Side-chain edits to a minibinder against Pseudomonas ParA

The site on plasmid partitioning protein ParA from Pseudomonas poses a mixed chemical problem. Its strands and loops place nonpolar side chains beside charges of both signs, and a binder must displace water from this surface without stranding its polar groups. All structures and binding changes here are computed, and none is confirmed by measurement.

Target sequence: MSSHHCRIENGSLWIESQRVCLPYPADTFLLFKGIVLIRLESPPGEGFNRNIFAFSMAGEVLWQIEESPHGTQADKPFMSLHCDDNAQVIAGCWNGVTYSVNVENGKIQVIQFNK

Starting binder, 94 residues: MKKEELKKIFKEVYEEDGYMLVILAEAAYNVYSLIKEGGGKYTPDEAKKLLRRFAKKNKKKYEKLLKNKKDRIEKFKKAKSIDEAFEIVYKEVN

In the starting model, binder helix 2 lies against the target strands, and the following loop reaches target R50, Q64 and N105. Helix 3 runs along the target loop from R19 to Y24 and pairs with target E60. Each trial edits the incumbent, the best design so far, and is compared with it.

Trial 1. The L34A variant, modelled with the target, is seemingly a far weaker binder. Binder L34, on helix 2, nestles among target F53, V61, W63 and Q64, whereas the alanine variant has no reliable bound arrangement. A methyl group probably cannot fill this largely nonpolar patch. L34 stays.

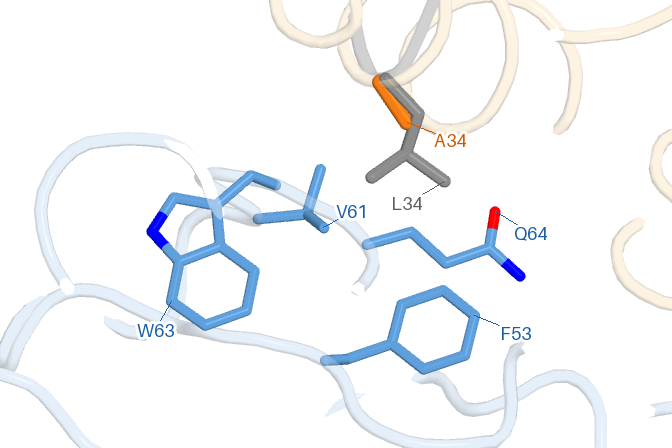
L34A overlaid on the incumbent near target F53, V61, W63 and Q64, with the old side chain gray, the new one orange and target residues blue. These views use one predicted model apiece and draw its polar contacts as dashes; the text counts only contacts that most of the models share.

Trial 2. Modelling suggests that, upon K61L, the binder loses much of its affinity. Binder K61, on helix 3, rests against target R19 despite their shared positive charge. Leucine would remove that repulsion, yet the variant cannot be placed with confidence, so the contacts leave the loss unexplained. The incumbent stands.

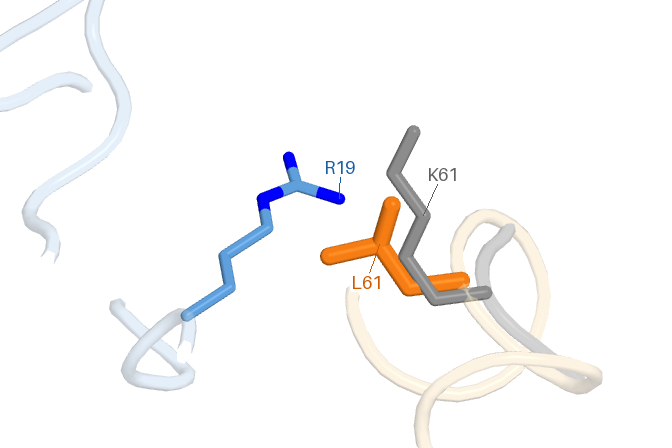
K61L overlaid on the incumbent beside target R19.

Trial 3. For F54Y with R72K, the predicted direction of binding is steeply downward. On helix 3, binder F54 covers target C21 and P23, and R72 forms a salt bridge with target E60. The variant's placement is uncertain. A buried hydroxyl or a shorter cation could each be costly, and neither edit is kept.

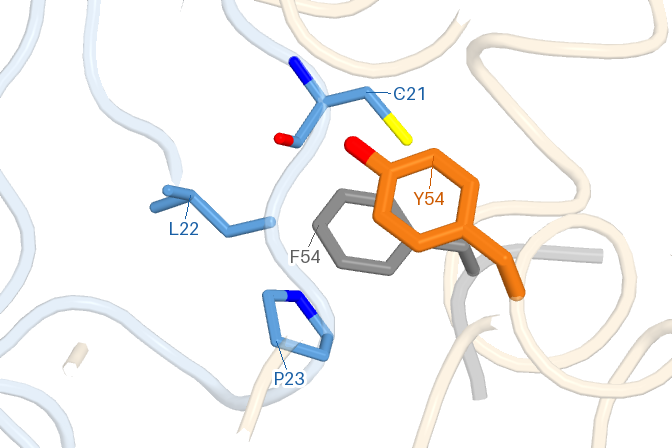
F54Y overlaid on the incumbent near target C21, L22 and P23.

Trial 4. R53A is predicted to make the binder far more potent than the incumbent. Alanine preserves this helix 3 position's contact with target P23 and Y24, while binder K57 now reaches target L22 and Y24, albeit near the like-charged R19. Backbone hydrogen bonds from the binder loop to target N105 and R50 disappear. Removing the bulky arginine may let the helix settle closer. R53A is carried forward.

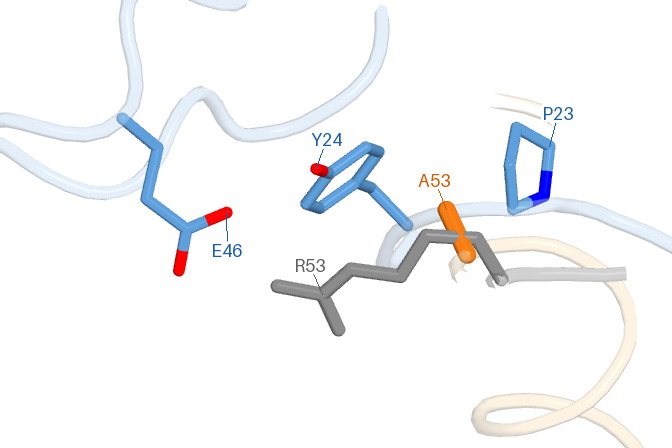
R53A with target P23, Y24 and E46.

Trial 5. The variant with E37A and K61L appears, in the model, to be a weaker binder. On helix 2, A37 meets target W63, where glutamate only grazes target L62. Binder L61 leans on target R19, but K57 leaves target Y24. Both edited positions gain contact, so local packing does not explain the decline. The pair is dropped.

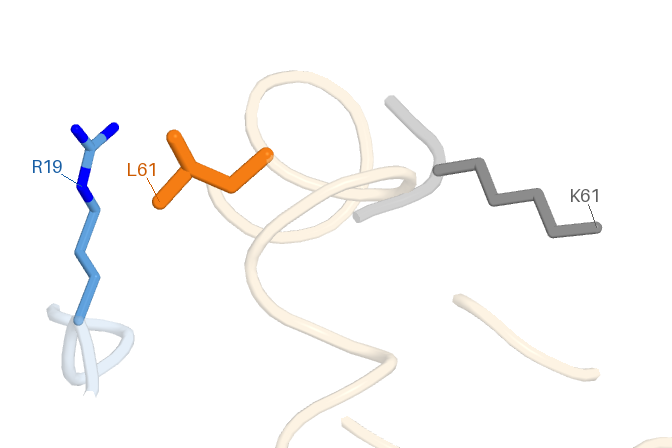
K61L beside target R19.

Trial 6. Modelling suggests that, upon E37A and K64D, the binder gains substantial affinity. Binder A37 again meets target W63. On helix 3, K64 has no stable partner, whereas D64 forms a salt bridge with target R19. Binder N68 also reaches target Q18, and the K41 backbone regains target R50. Since E37A also appears in the previous loss, charge reversal is the likelier cause, though it is not isolated. Both edits enter the incumbent.

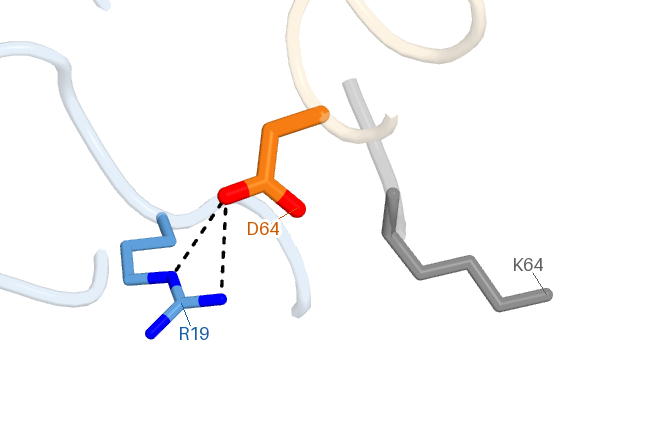
K64D beside target R19.

Trial 7. With L34N and A37K, computed binding heads sharply downward. Both binder positions touch target W63 in the incumbent, and the variant finds no dependable placement. An amide and a charge probably suit this nonpolar patch poorly, consistent with the sensitivity of L34 in trial 1. Neither is retained.

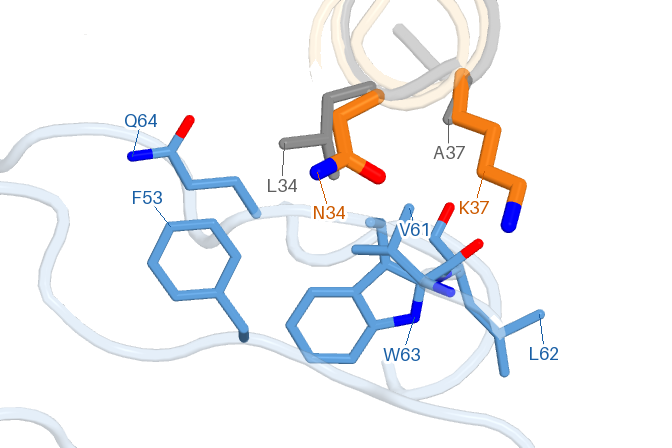
L34N and A37K overlaid on the incumbent near target F53, V61, L62, W63 and Q64.

Trial 8. A53G with D64P is expected to leave the binder less potent. Glycine gives up most of alanine's contact with target P23 and Y24, and proline forfeits the salt bridge to target R19. Binder K69 also loses target Q18 and E60. Either new residue could additionally destabilize helix 3. The incumbent stays.

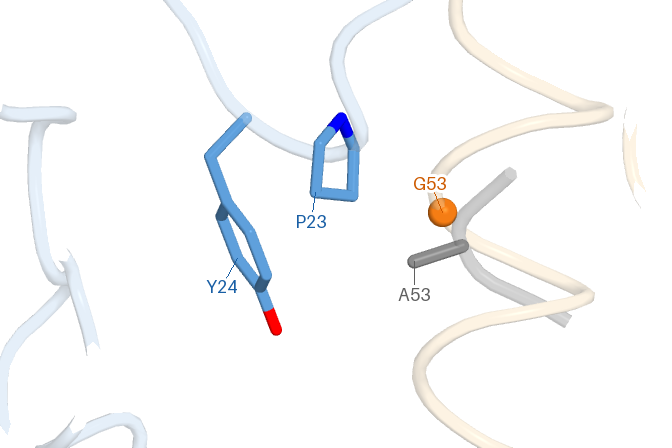
A53G with target P23 and Y24.

Trial 9. The modelled variant with Y29F and F54Y looks a much weaker binder. Binder Y29, on helix 2, only brushes target E60, while F54 rests on target L22 and P23. No trustworthy complex emerges. Both trials containing F54Y fare badly, which casts suspicion on its hydroxyl without isolating it. Both edits are discarded.

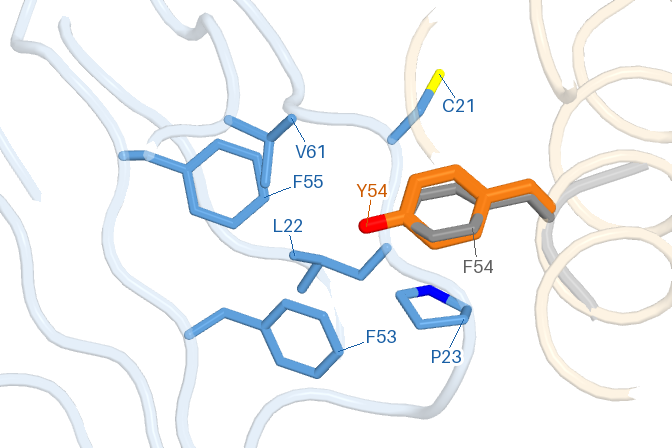
F54Y overlaid on the incumbent near target C21, L22, P23, F53, F55 and V61.

Trial 10. Upon G39S and K61L, the binder gains predicted affinity. In the binder loop, S39 hydrogen-bonds to the backbone of target Q64 and N105 and touches G106, a region glycine only skims. Binder L61 gives up a hydrogen bond to target S12 but lies against target R19 and C21 without charge repulsion. Given the earlier losses with K61L, either serine supplies the gain or leucine needs this newer background, perhaps D64. Both edits are carried forward.

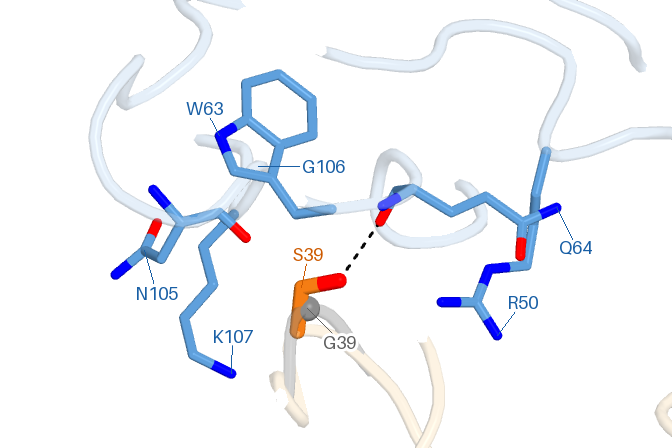
G39S among target R50, W63, Q64, N105, G106 and K107.

Trial 11. For A53M with L65E, predicted binding moves far downward. Binder M53 touches the same target P23 and Y24 as alanine. Farther along helix 3, E65 nearly loses leucine's contact with target C21, and N68 leaves target Q18. Added bulk or a charge at a nonpolar contact could be responsible. Neither is kept.

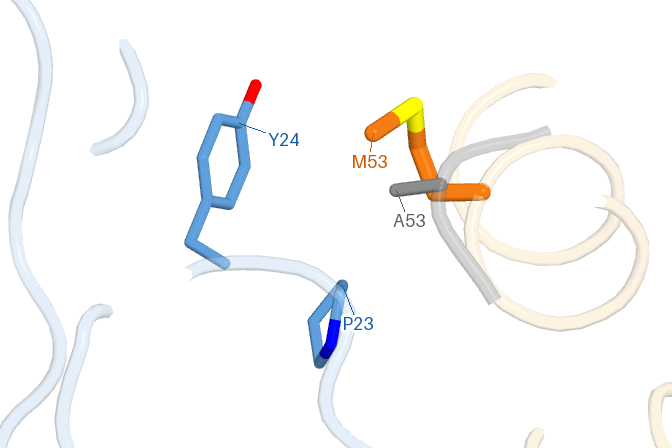
A53M with target P23 and Y24.

Trial 12. S39K with K69S is predicted to render the binder far less potent. Binder K39 loses serine's hydrogen bonds. On helix 3, S69 abandons lysine's hydrogen bonds to target Q18 and the G59 backbone, along with its salt bridge to target E60. Binder K70 picks up that glutamate, apparently without making up the difference. The incumbent stands.

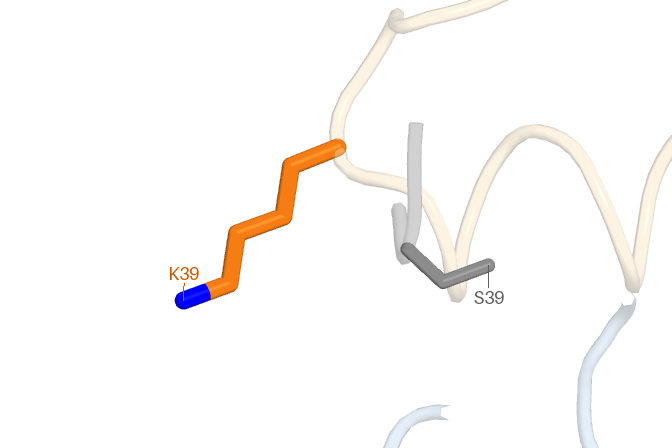
S39K, with no target residue near enough to draw.

Trial 13. The V93F variant is, as modelled, a far weaker binder. Neither side chain at this helix 4 position keeps contact with the target, so the interface offers no explanation. The larger ring might disturb the binder's own packing. V93 stays.

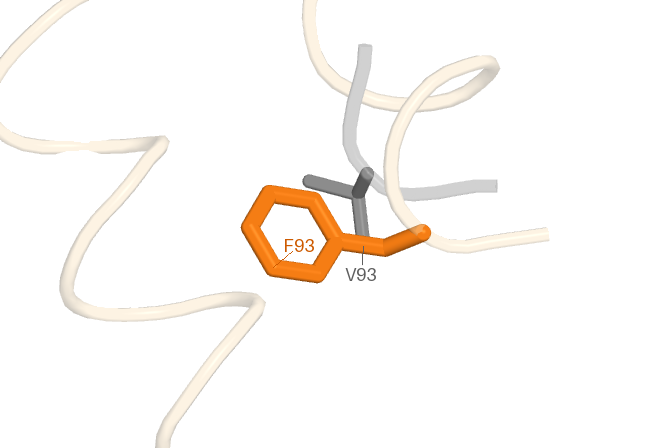
V93F, with no target residue near enough to draw.

Trial 14. Modelling suggests that, upon K67E, the binder roughly retains its affinity. Binder K67, on helix 3, scarcely reaches target S17, and glutamate has no lasting partner, so charge seems unimportant here. The hydrogen bond from binder S39 to target N105 lapses without evident cost. The incumbent keeps K67.

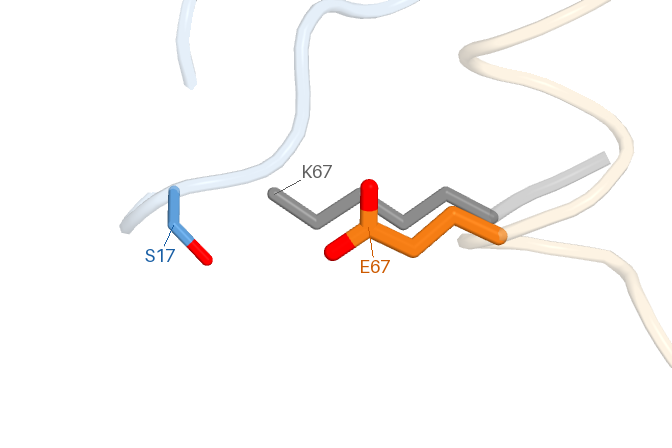
K67E near target S17.

Trial 15. For K41Q, computed binding shows essentially no shift. This binder loop residue hydrogen-bonds to target R50 through its backbone, which glutamine supplies equally well, probably explaining the tolerance. Binder S39 again lets go of target N105. The edit is not adopted.

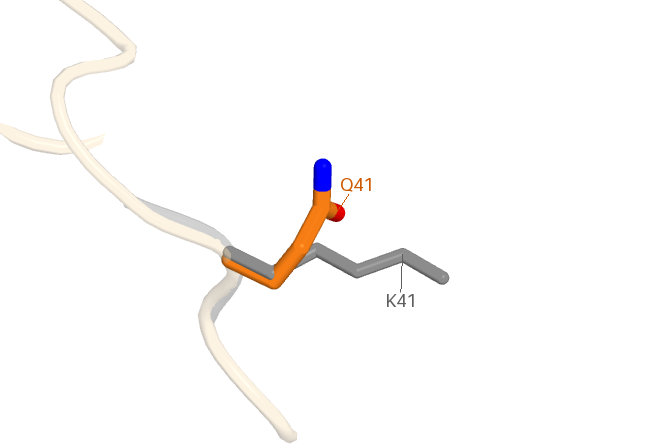
K41Q, with no target residue near enough to draw.

Trial 16. K69T is expected to make the binder less potent than the incumbent. Short, neutral threonine loses the links to target Q18, G59 and E60, while binder L61 and L65 slip off target C21. Binder K70 again takes over target E60, but this single edit suggests that reach and charge matter at position 69 itself. K69 stays.

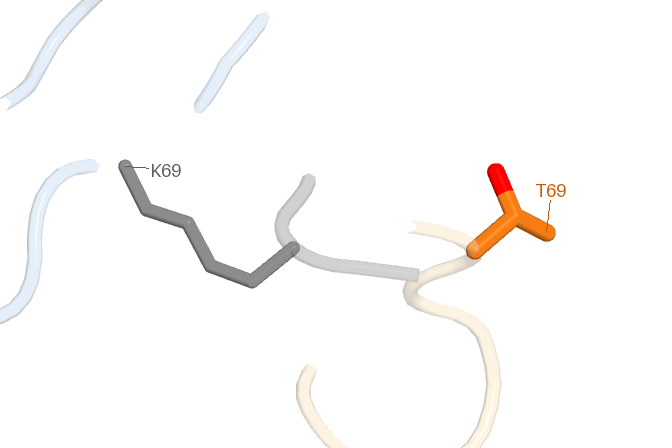
K69T, with no target residue near enough to draw.

Trial 17. The variant with K41R and L65R, modelled in complex, seems a far weaker binder. Binder R41 keeps the backbone bond to target R50, while R65 trades packing against target C21 for a hydrogen bond to the target R19 backbone. Binder N30 and K57 lose target V61 and L22, respectively, although N58 gains contacts. Alongside trials 11 and 15, this points tentatively to position 65. Both edits are dropped.

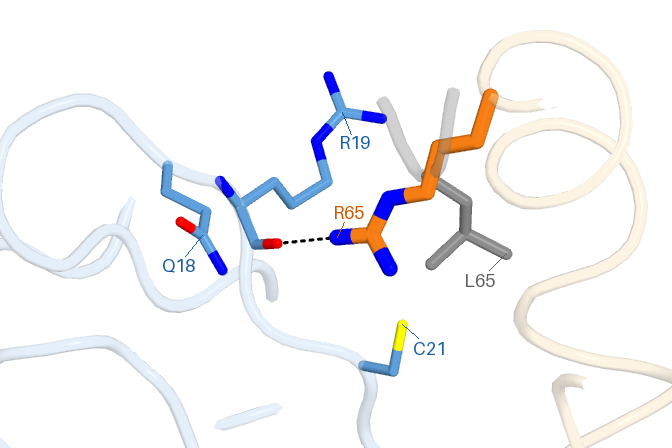
L65R with target Q18, R19 and C21.

Trial 18. Upon S39Q and K49N, the binder keeps about the same predicted affinity. Binder Q39 merely grazes target K107, and N49, on helix 3, loses lysine's hydrogen bond to the target E46 backbone. The contacts do not explain this tolerance, which cautions against crediting serine's hydrogen bonds for trial 10. The incumbent is unchanged.

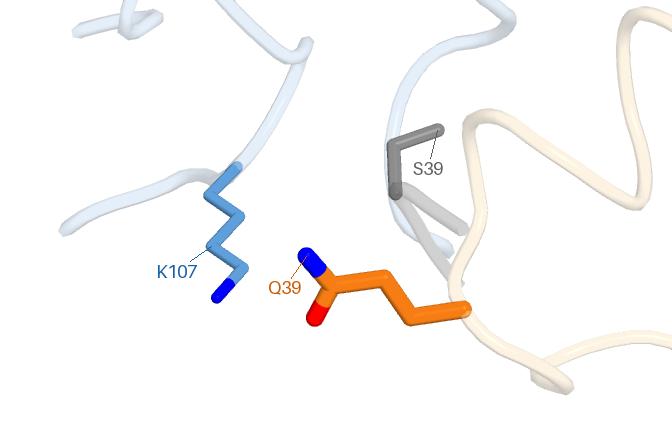
S39Q near target K107.

Trial 19. With Y42P and N68K, the predicted direction is strongly downward. In the binder loop, Y42 both lies against and hydrogen-bonds to target R50 and Q64. Proline hardly reaches R50, and the neighbouring backbone bond from binder K41 also goes. Binder K68 maintains contact with target Q18, making the loop edit the likelier cause, though it is not isolated. Neither is kept.

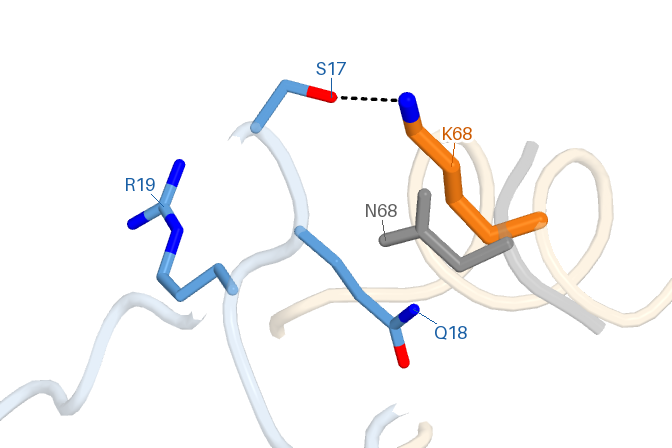
N68K with target S17, Q18 and R19.

The best design overall comes from trial 10. It carries E37A, G39S, R53A, K61L and K64D, has a confidently modelled interface, and is predicted to bind far better than the start.

Final sequence: MKKEELKKIFKEVYEEDGYMLVILAEAAYNVYSLIKAGSGKYTPDEAKKLLRAFAKKNKKLYEDLLKNKKDRIEKFKKAKSIDEAFEIVYKEVN

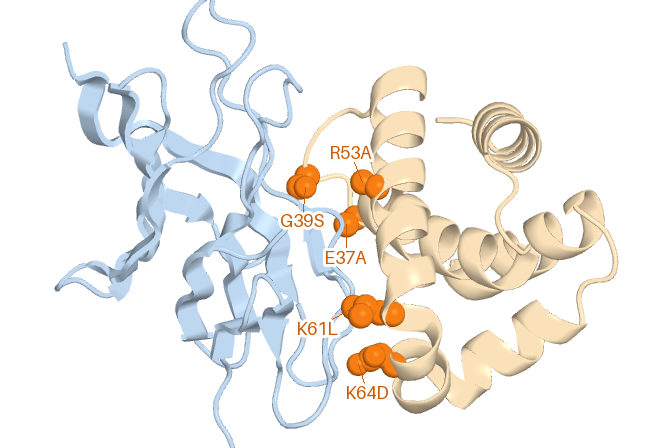
The final complex, with the target pale blue, the binder pale orange and side chains that differ from the start as orange spheres.

Against this target, the predictions favor closely fitted nonpolar contacts bordered by complementary charges. On the strands, they favor binder L34 against target F53, V61 and W63, with a small A37 alongside. Along the target loop from C21 to Y24, they favor alanine over arginine at binder position 53 and, on the evidence of paired edits, phenylalanine at 54 and leucine at 65. Leucine at 61 fits the final design but is not favored in every background.

The favored polar contacts are an acid at binder position 64 facing target R19, a long cation at 69 reaching target Q18, G59 and E60, and probably tyrosine at 42 against target R50 and Q64. The binder tolerates K41Q, K67E and the S39Q and K49N pair. The predictions disfavor shrinking L34, shortening K69 and placing phenylalanine at 93, even though that position lies off the interface. Less directly, they argue against polar groups at binder positions 34 and 54, either charge at 65, glycine or methionine at 53, and proline at 42 or 64.